The surface this nanobody covered on S-adenosylmethionine decarboxylase proenzyme from Atribacterota was mostly helical. The target's acidic Glu24, Glu27 and Asp28 lay beside Thr31, Asn32 and His35, while Phe19, Leu25, Lys97, Tyr98 and His100 offered rings and aliphatic stretches nearby. All structures and effects on binding described here were computed, not measured.

Target sequence: MEKEYLAKHLMIEIINSSFLNDAELMEDFLTNAAHLFGSEILVLKVHQFHPHGLSALMIMPESHIAVHTWPEYQFASMDIFLKASSEPSQSLPLIKKYFHPEDVKIAELERGIN

Starting nanobody: QVQLVESGGALVQPGGSLRLSCAASGFTSDIFSVRWYRQAPGKEREWVAGISGFTGYTSYEDSVEGRFTISRDDARNTVYLQMNSLKPEDTAVYYCTKWDFDEDTGRPKKYWGQGTQVTVSS

The two are predicted to dock like this:
């Protein structure tokens, strides 16, 4: 089996969304993302700050998703780090469906070496 | 039309058991978790338990873990809350909730049932 990299890391900026301050909605998004990638959930934690803002981490085998939100700016930063057999960009329609942003900016890196 | 209907609330003695039902209809998606909340008189509503729509992953508030069990019957679109070893502190109106995508706007919206009364008293 030949591999060019061990993981893909998609960095995502979610821009102008009004759906970034509900911990239950974020938890449901993360659970759906794990299902989308065919992965089990090892850890899932969503922390609600007051008066607003979320920080969330989901750990999957050799993979994770991390999210920080700034609802006061309608902005979120998301990292999707997946083992090489999975494609993080498959989540982009799901992100749009859950958060209805005006824009999504991305950068993707292949991680790991021979 | 989207609807959640709770049932099964009753008066029981301490140490008793009840099973609550949450019947869902009109939802466009099964991907959202179903969650139970409760509200005692004069208190804030508090989360009790949840079950994931896809994975079936369950979670519980600390004070009910080991006594309450959440489960689902997909054929009936119904979620159950089995409550064992009931205490007077469990007295509350119990609500189920679920999110769905609004058919007109596509945006997420949270739905609540009307609640069912559980009273634990000797």
């Amino acid at each position: 089996m030949e591999k060019e990299y061990l993981a893909k890391h998609l960095m995502i900026e979610i821009i102008n969304s009004s759906f970034l301050n509900d911990a239950e909605l974020m938890e449901d998004f993360l659970t759906n993302a794990a299902h989308l990638f065919g992965s089990e959930i090892l850890v899932l934690k969503v922390h609600q700050f007051h008066p607003h803002g979320l920080s969330a981490l989901m750990i999957m085998p050799e993979s994770h998703i991390a999210v920080h939100t700034w609802p006061e700016y309608q902005f979120a930063s998301m990292d999707i780090f997946l083992k090489a057999s999975s494609e993080p960009s498959q989540s982009l329609p799901l992100i749009k469906k859950y958060f209805h942003p005006e824009d999504v900016k991305i950068a993707e890196l292949e991680r790991g070496i021979n | 039309q989207v609807q959640l209907v709770e049932s099964g609330g009753a008066l029981v003695q301490p140490g008793g058991s009840l099973r609550l039902s949450c019947a869902a209809s009109g939802f466009t998606s099964d991907i959202f978790s179903v969650r139970w909340y409760r509200q005692a008189p004069g208190k804030e509503r508090e989360w009790v338990a949840g079950i994931s729509g896809f994975t079936g992953y369950t979670s519980y508030e600390d004070s009910v873990e080991g006594r309450f069990t959440i489960s689902r019957d997909d054929a009936r679109n119904t979620v159950y809350l089995q409550m064992n070893s009931l205490k007077p502190e469990d007295t509350a109106v119990y609500y189920c909730t679920k999110w769905d995508f609004d058919e007109d706007t596509g945006r997420p919206k949270k739905y609540w049932g009307q609640g069912t009364q559980v009273t634990v008293s000797s």

Numbering runs sequentially along each chain, not by an antibody scheme. Each trial was built on, and compared with, the running best.

Trial 1 put leucine in place of the binder's Arg35, in CDR1, and gave a large predicted loss. The arginine had formed salt bridges with the target's Glu24, Glu27 and Asp28, whereas the variant could not be placed reliably. Leucine probably left this acidic cluster without its central countercharge.

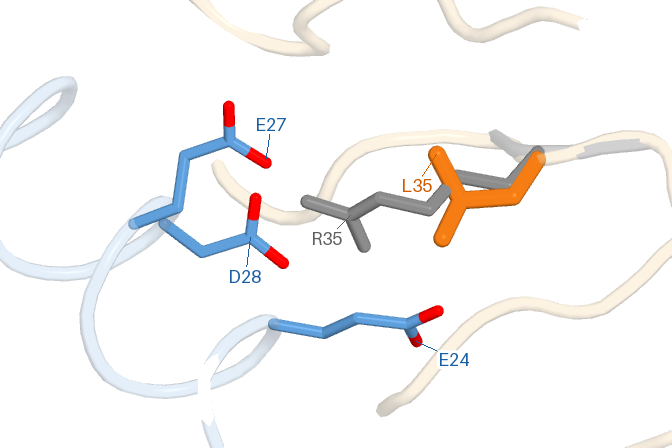
Leucine (orange) in place of Arg35 (gray), laid onto the earlier pose, with the target's Glu24, Glu27 and Asp28 in blue. These views use one predicted model apiece and draw its polar contacts as dashes; the description keeps to bonds found in a majority of the models.

Glycine in place of the binder's Ser33, also in CDR1, brought a large predicted loss in trial 2. The serine's hydrogen bond to target Asp28 gave way to a backbone one, and the binder's Trp99 lost its hydrogen bond to target Glu24. New CDR2 contacts did not compensate, perhaps because glycine loosened CDR1.

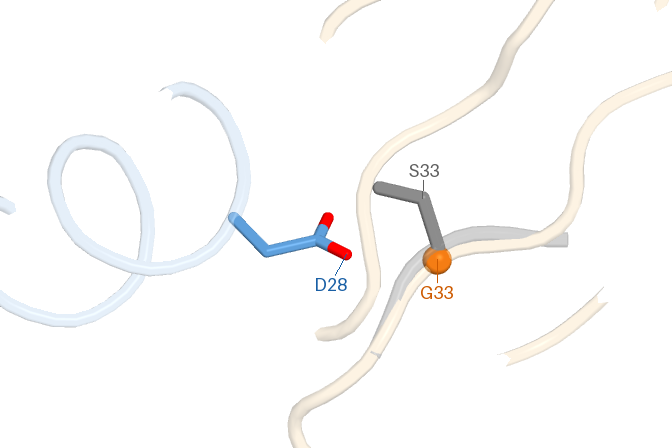
Glycine in place of Ser33, beside the target's Asp28.

Trial 3, with leucine in place of Ile31 in CDR1, produced a predicted gain and became the running best. Isoleucine had rested against the target's Asn32 and Tyr98, and leucine kept the former contact. The binder's Ser52 now met target Thr31, while its Phe54 left target Asn32. These exchanges did not clearly explain the gain.

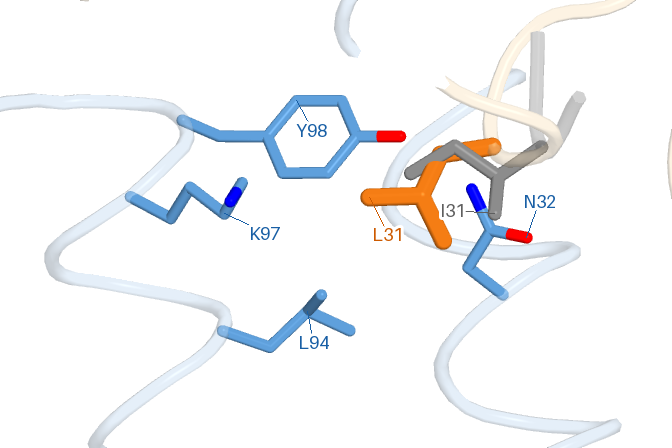
Leucine in place of Ile31, with the target's Asn32, Leu94, Lys97 and Tyr98.

In trial 4, lysine in place of the binder's Arg35 caused a large predicted loss. Arginine had bridged the target's acidic cluster and hydrogen-bonded to the Glu24 backbone, but lysine yielded no dependable complex. Charge alone was apparently insufficient: arginine's broad guanidinium group can engage several partners more readily than lysine's amine.

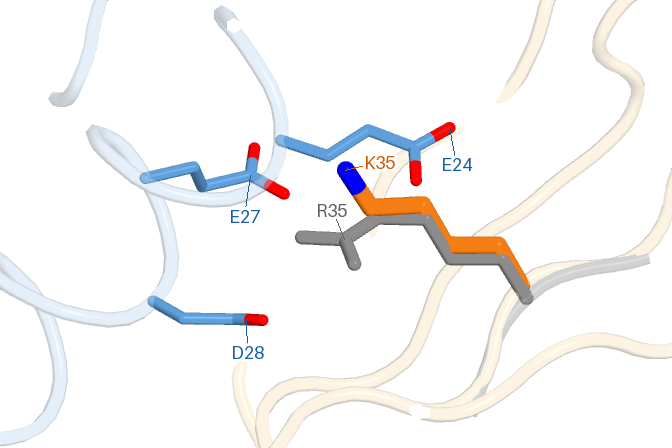
Lysine in place of Arg35, laid onto the earlier pose beside the target's Glu24, Glu27 and Asp28.

Histidine in place of Phe32 in CDR1 left the prediction about level in trial 5 and was not kept. Phenylalanine had lain against the target's Asp28 and Tyr98, and histidine hydrogen-bonded to both. Losses elsewhere, including the salt bridge from binder Arg35 to target Asp28, may have offset the new bonds.

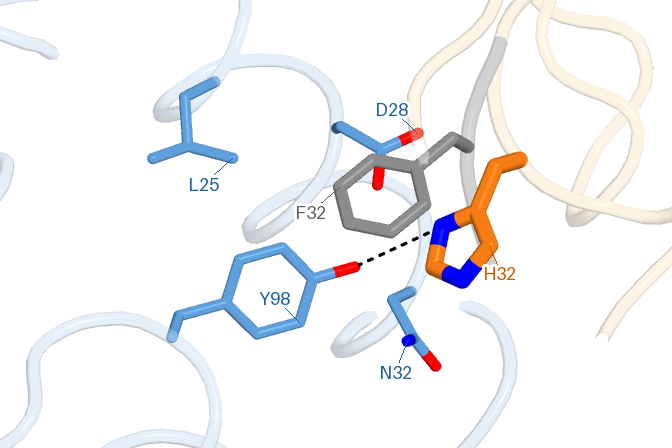
Histidine in place of Phe32, with the target's Leu25, Asp28, Asn32 and Tyr98.

Trial 6 set asparagine in place of Arg107 in CDR3, with no appreciable predicted change. Arginine had touched the target's Phe19 and His100, while the shorter asparagine reached only Phe19. The positive charge seemed dispensable here, and the running best stood.

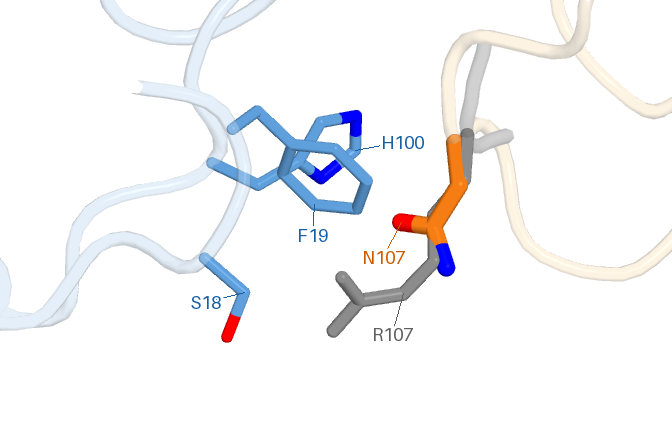
Asparagine in place of Arg107, near the target's Ser18, Phe19 and His100.

With phenylalanine in place of the same Arg107, trial 7 showed a predicted gain and was carried forward. The target partners remained Phe19 and His100. An aromatic ring plausibly fitted against these rings better than either flexible, charged arginine or small, polar asparagine.

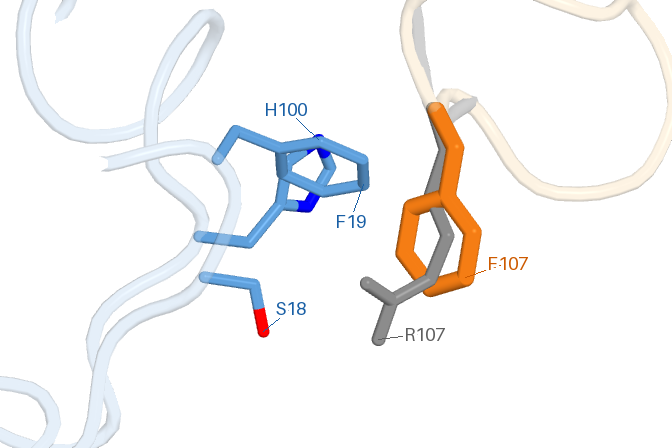
Phenylalanine in place of Arg107, near the target's Ser18, Phe19 and His100.

Trial 8 combined isoleucine in place of the binder's Leu31, lysine in place of Thr58 and isoleucine in place of Trp99, for a predicted gain that made it the running best. In CDR3, tryptophan had contacted the target's Asp22 and Leu25 and hydrogen-bonded to Glu24, whereas the smaller isoleucine nestled against Glu24 and Leu25.

In the preceding design's model, binder Leu31 had reached the target's Asn32, Lys97 and Tyr98, but the restored isoleucine met only Asn32. In CDR2, position 58 made no lasting contact before or after, and Tyr57 gained a hydrogen bond to the backbone of target Leu44. No single replacement could be credited.

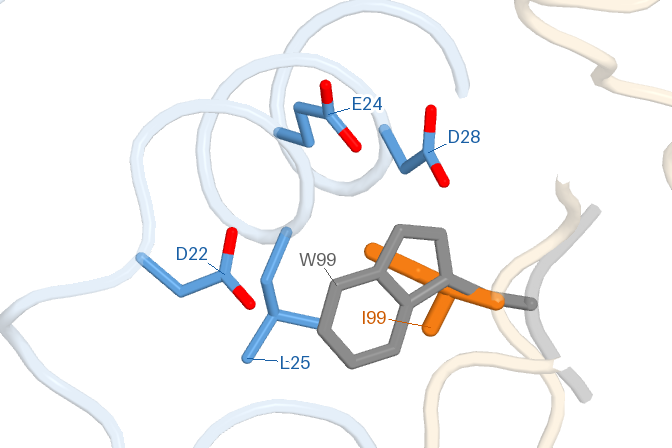
Isoleucine in place of Trp99, with the target's Asp22, Glu24, Leu25 and Asp28.

Aspartate in place of the binder's Ile31, alanine in place of Ser52 and serine in place of Phe107 made little predicted difference in trial 9 and were not retained. Aspartate hydrogen-bonded to target Asn32 but sat near the like charge of Asp28. Alanine gave up CDR2 hydrogen bonds to target Asp28 and Thr31, and serine kept target Phe19 but lost His100. New packing by the binder's Phe54 and Thr55 may have balanced these costs.

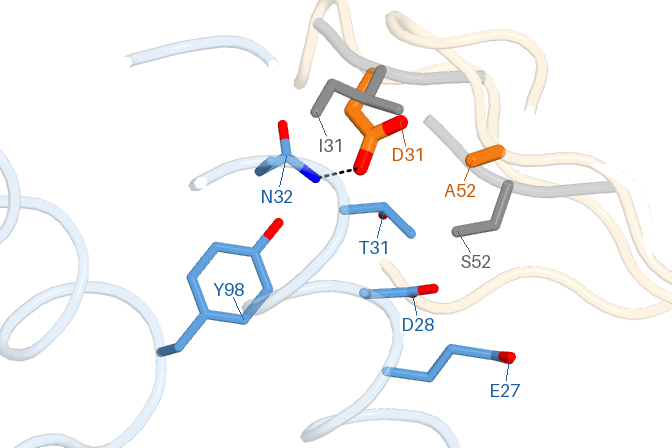
Alanine in place of Ser52 and aspartate in place of Ile31, with the target's Asp28, Thr31 and Asn32.

A large predicted loss followed in trial 10, from alanine in place of the binder's Arg35. Arginine had pressed against target Glu24 and paired with Glu27 and Asp28, while alanine made no persistent contact. The nanobody shifted, and its framework Tyr37 stopped packing against target Glu24, suggesting that the arginine helped position its neighbors.

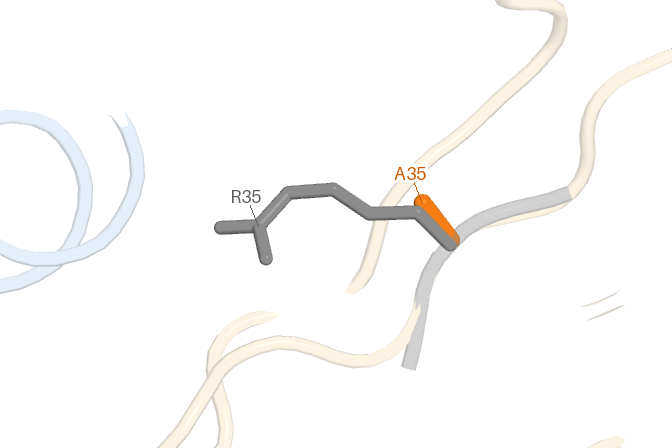
Alanine in place of Arg35, with the old binder laid onto the new pose.

Trial 11 placed tyrosine in place of Phe54 in CDR2, and the prediction hardly moved. The ring still lay against target His35 and added packing and a hydrogen bond with Asn32. Such a bond may merely replace one to water. Phenylalanine stayed.

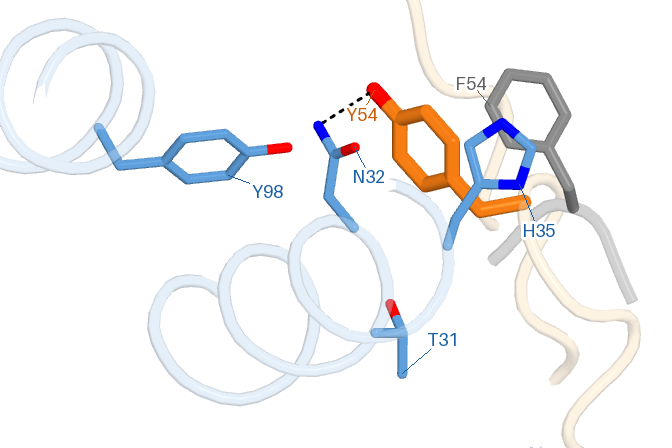
Tyrosine in place of Phe54, with the target's Thr31, Asn32, His35 and Tyr98.

In trial 12, tyrosine in place of the binder's Ser52, tyrosine in place of Phe101 and arginine in place of Lys110 together gave a predicted loss. Tyr52 still touched target Thr31 but lacked serine's hydrogen bonds to it and to Asp28. In CDR3, Tyr101 kept target Lys97 but lost Tyr98, while Arg110 retained the salt bridge to target Glu24 and added Asp22. The extra pairing apparently did not cover the losses, though the individual effects were entangled.

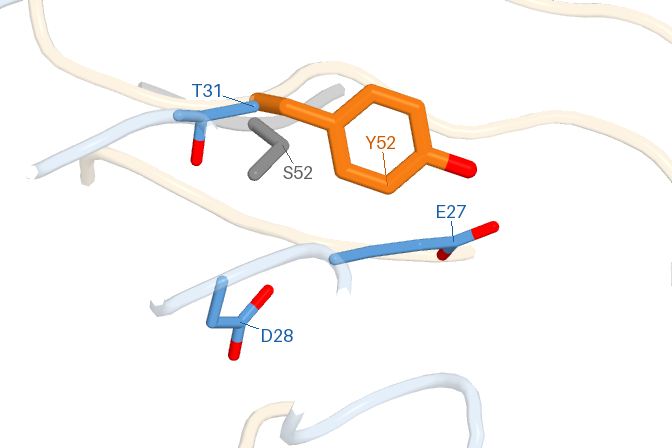
Tyrosine in place of Ser52, with the target's Glu27, Asp28 and Thr31.

Glutamine in place of the binder's Phe54 was predicted to be roughly neutral in trial 13 and was not adopted. It preserved the packing against target His35 and added a hydrogen bond to it, although binder Tyr57 lost its bond to target Leu44. An aromatic ring seemed optional at this position.

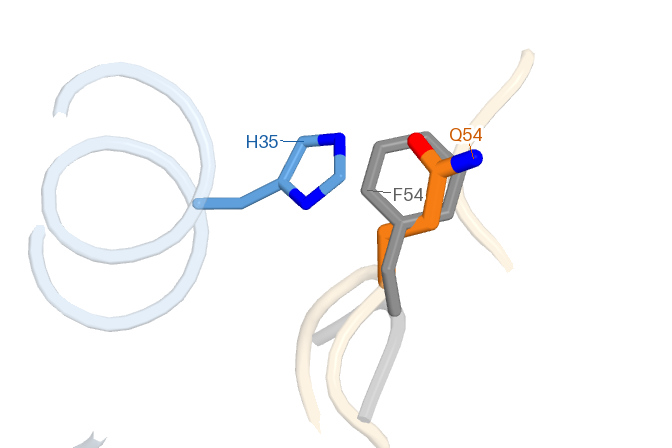
Glutamine in place of Phe54, beside the target's His35.

Trial 14 tested tyrosine in place of the binder's Phe101 alone and returned a large predicted loss. Phenylalanine had leaned on the target's Lys97 and Tyr98, but the variant found no trustworthy binding arrangement. The added hydroxyl may have been too bulky or polar for that spot. The contacts did not establish why the loss was milder in trial 12.

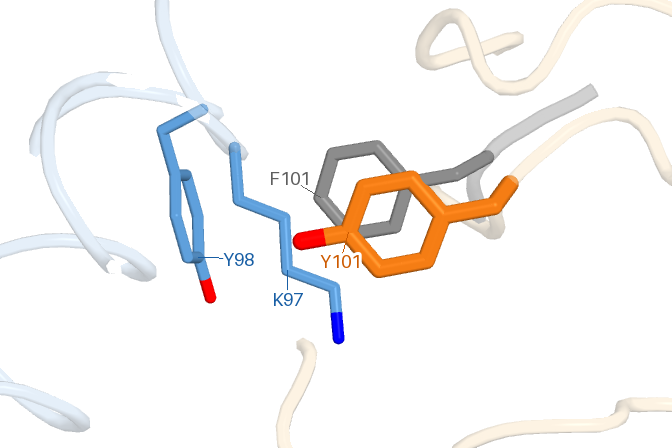
Tyrosine in place of Phe101, with the target's Lys97 and Tyr98.

Isoleucine in place of each of the binder's Asp30, Phe54 and Phe101 led to a large predicted loss in trial 15. Position 30, in CDR1, had no stable target contact either way, and Ile54 still met target His35. Ile101 held target Lys97 but no longer reached Tyr98, a plausible cause that this combination could not isolate.

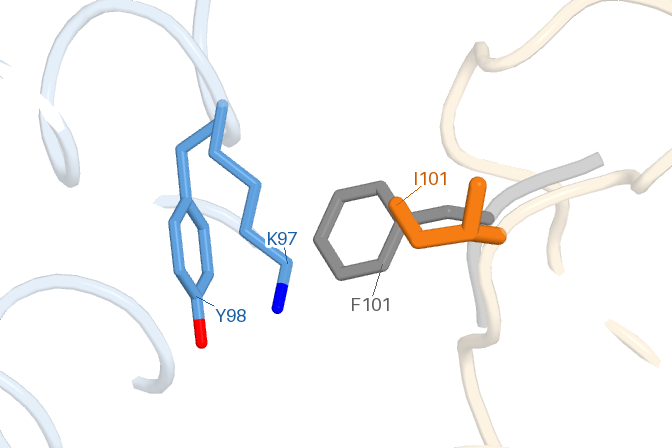
Isoleucine in place of Phe101, with the target's Lys97 and Tyr98.

Trial 16 joined lysine in place of the binder's Arg35, glutamine in place of Phe101 and tyrosine in place of Lys110, and the predicted loss was large. The original residues had engaged the target's acidic cluster along with Lys97 and Tyr98, and without them the model settled on no reliable placement. Lysine at position 35 had been enough for a similar result in trial 4, so little could be inferred about the other replacements.

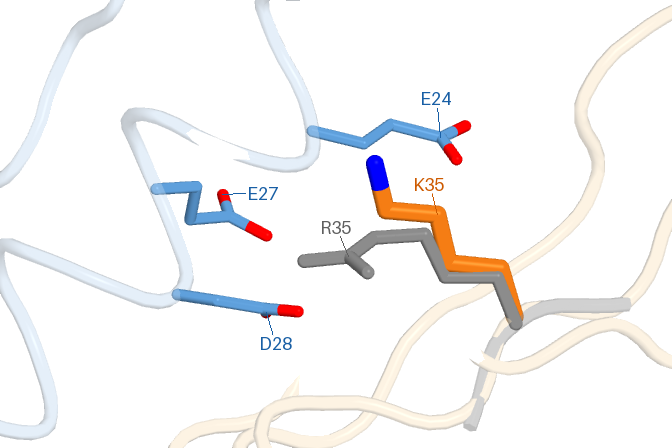
Lysine in place of Arg35, overlaid on the earlier pose with the target's Glu24, Glu27 and Asp28.

The best design overall came from trial 8, with a large predicted gain over the start and a confidently modelled interface. It carried lysine in place of Thr58, isoleucine in place of Trp99 and phenylalanine in place of Arg107, with position 31 back at isoleucine.

Final nanobody: QVQLVESGGALVQPGGSLRLSCAASGFTSDIFSVRWYRQAPGKEREWVAGISGFTGYKSYEDSVEGRFTISRDDARNTVYLQMNSLKPEDTAVYYCTKIDFDEDTGFPKKYWGQGTQVTVSS

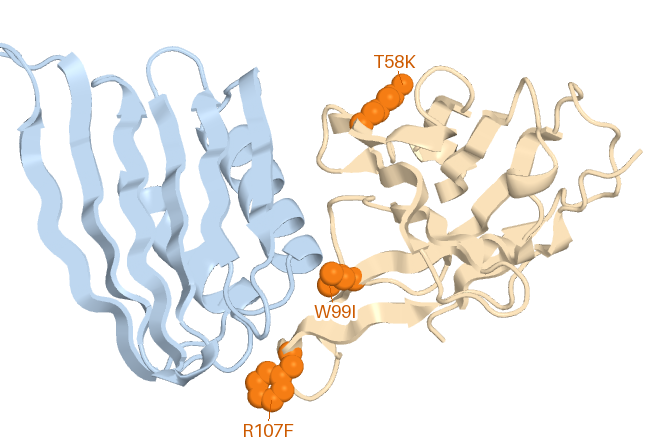
The final complex, with the target pale blue, the binder pale orange and side chains that differ from the start as orange spheres.

Above all, the predictions favored arginine at binder position 35, facing the target's Glu24, Glu27 and Asp28, with the binder's Tyr37 and Lys110 also engaging that glutamate at 24. They also favored nonpolar packing from CDR3: phenylalanine at 101 against target Lys97 and Tyr98, phenylalanine at 107 against target Phe19 and His100, and, less certainly, isoleucine at 99 against target Leu25. In the final model, the binder's Pro108 extended that packing and its small, polar Ser52 hydrogen-bonded to target Asp28 and Thr31.

Binder positions 31, 54 and 107 tolerated several kinds of side chain, and added hydrogen bonds did not by themselves bring a predicted gain. The replacements to avoid, by these predictions, were leucine, alanine or even lysine at 35, glycine at 33, and departures from phenylalanine at 101, even to tyrosine.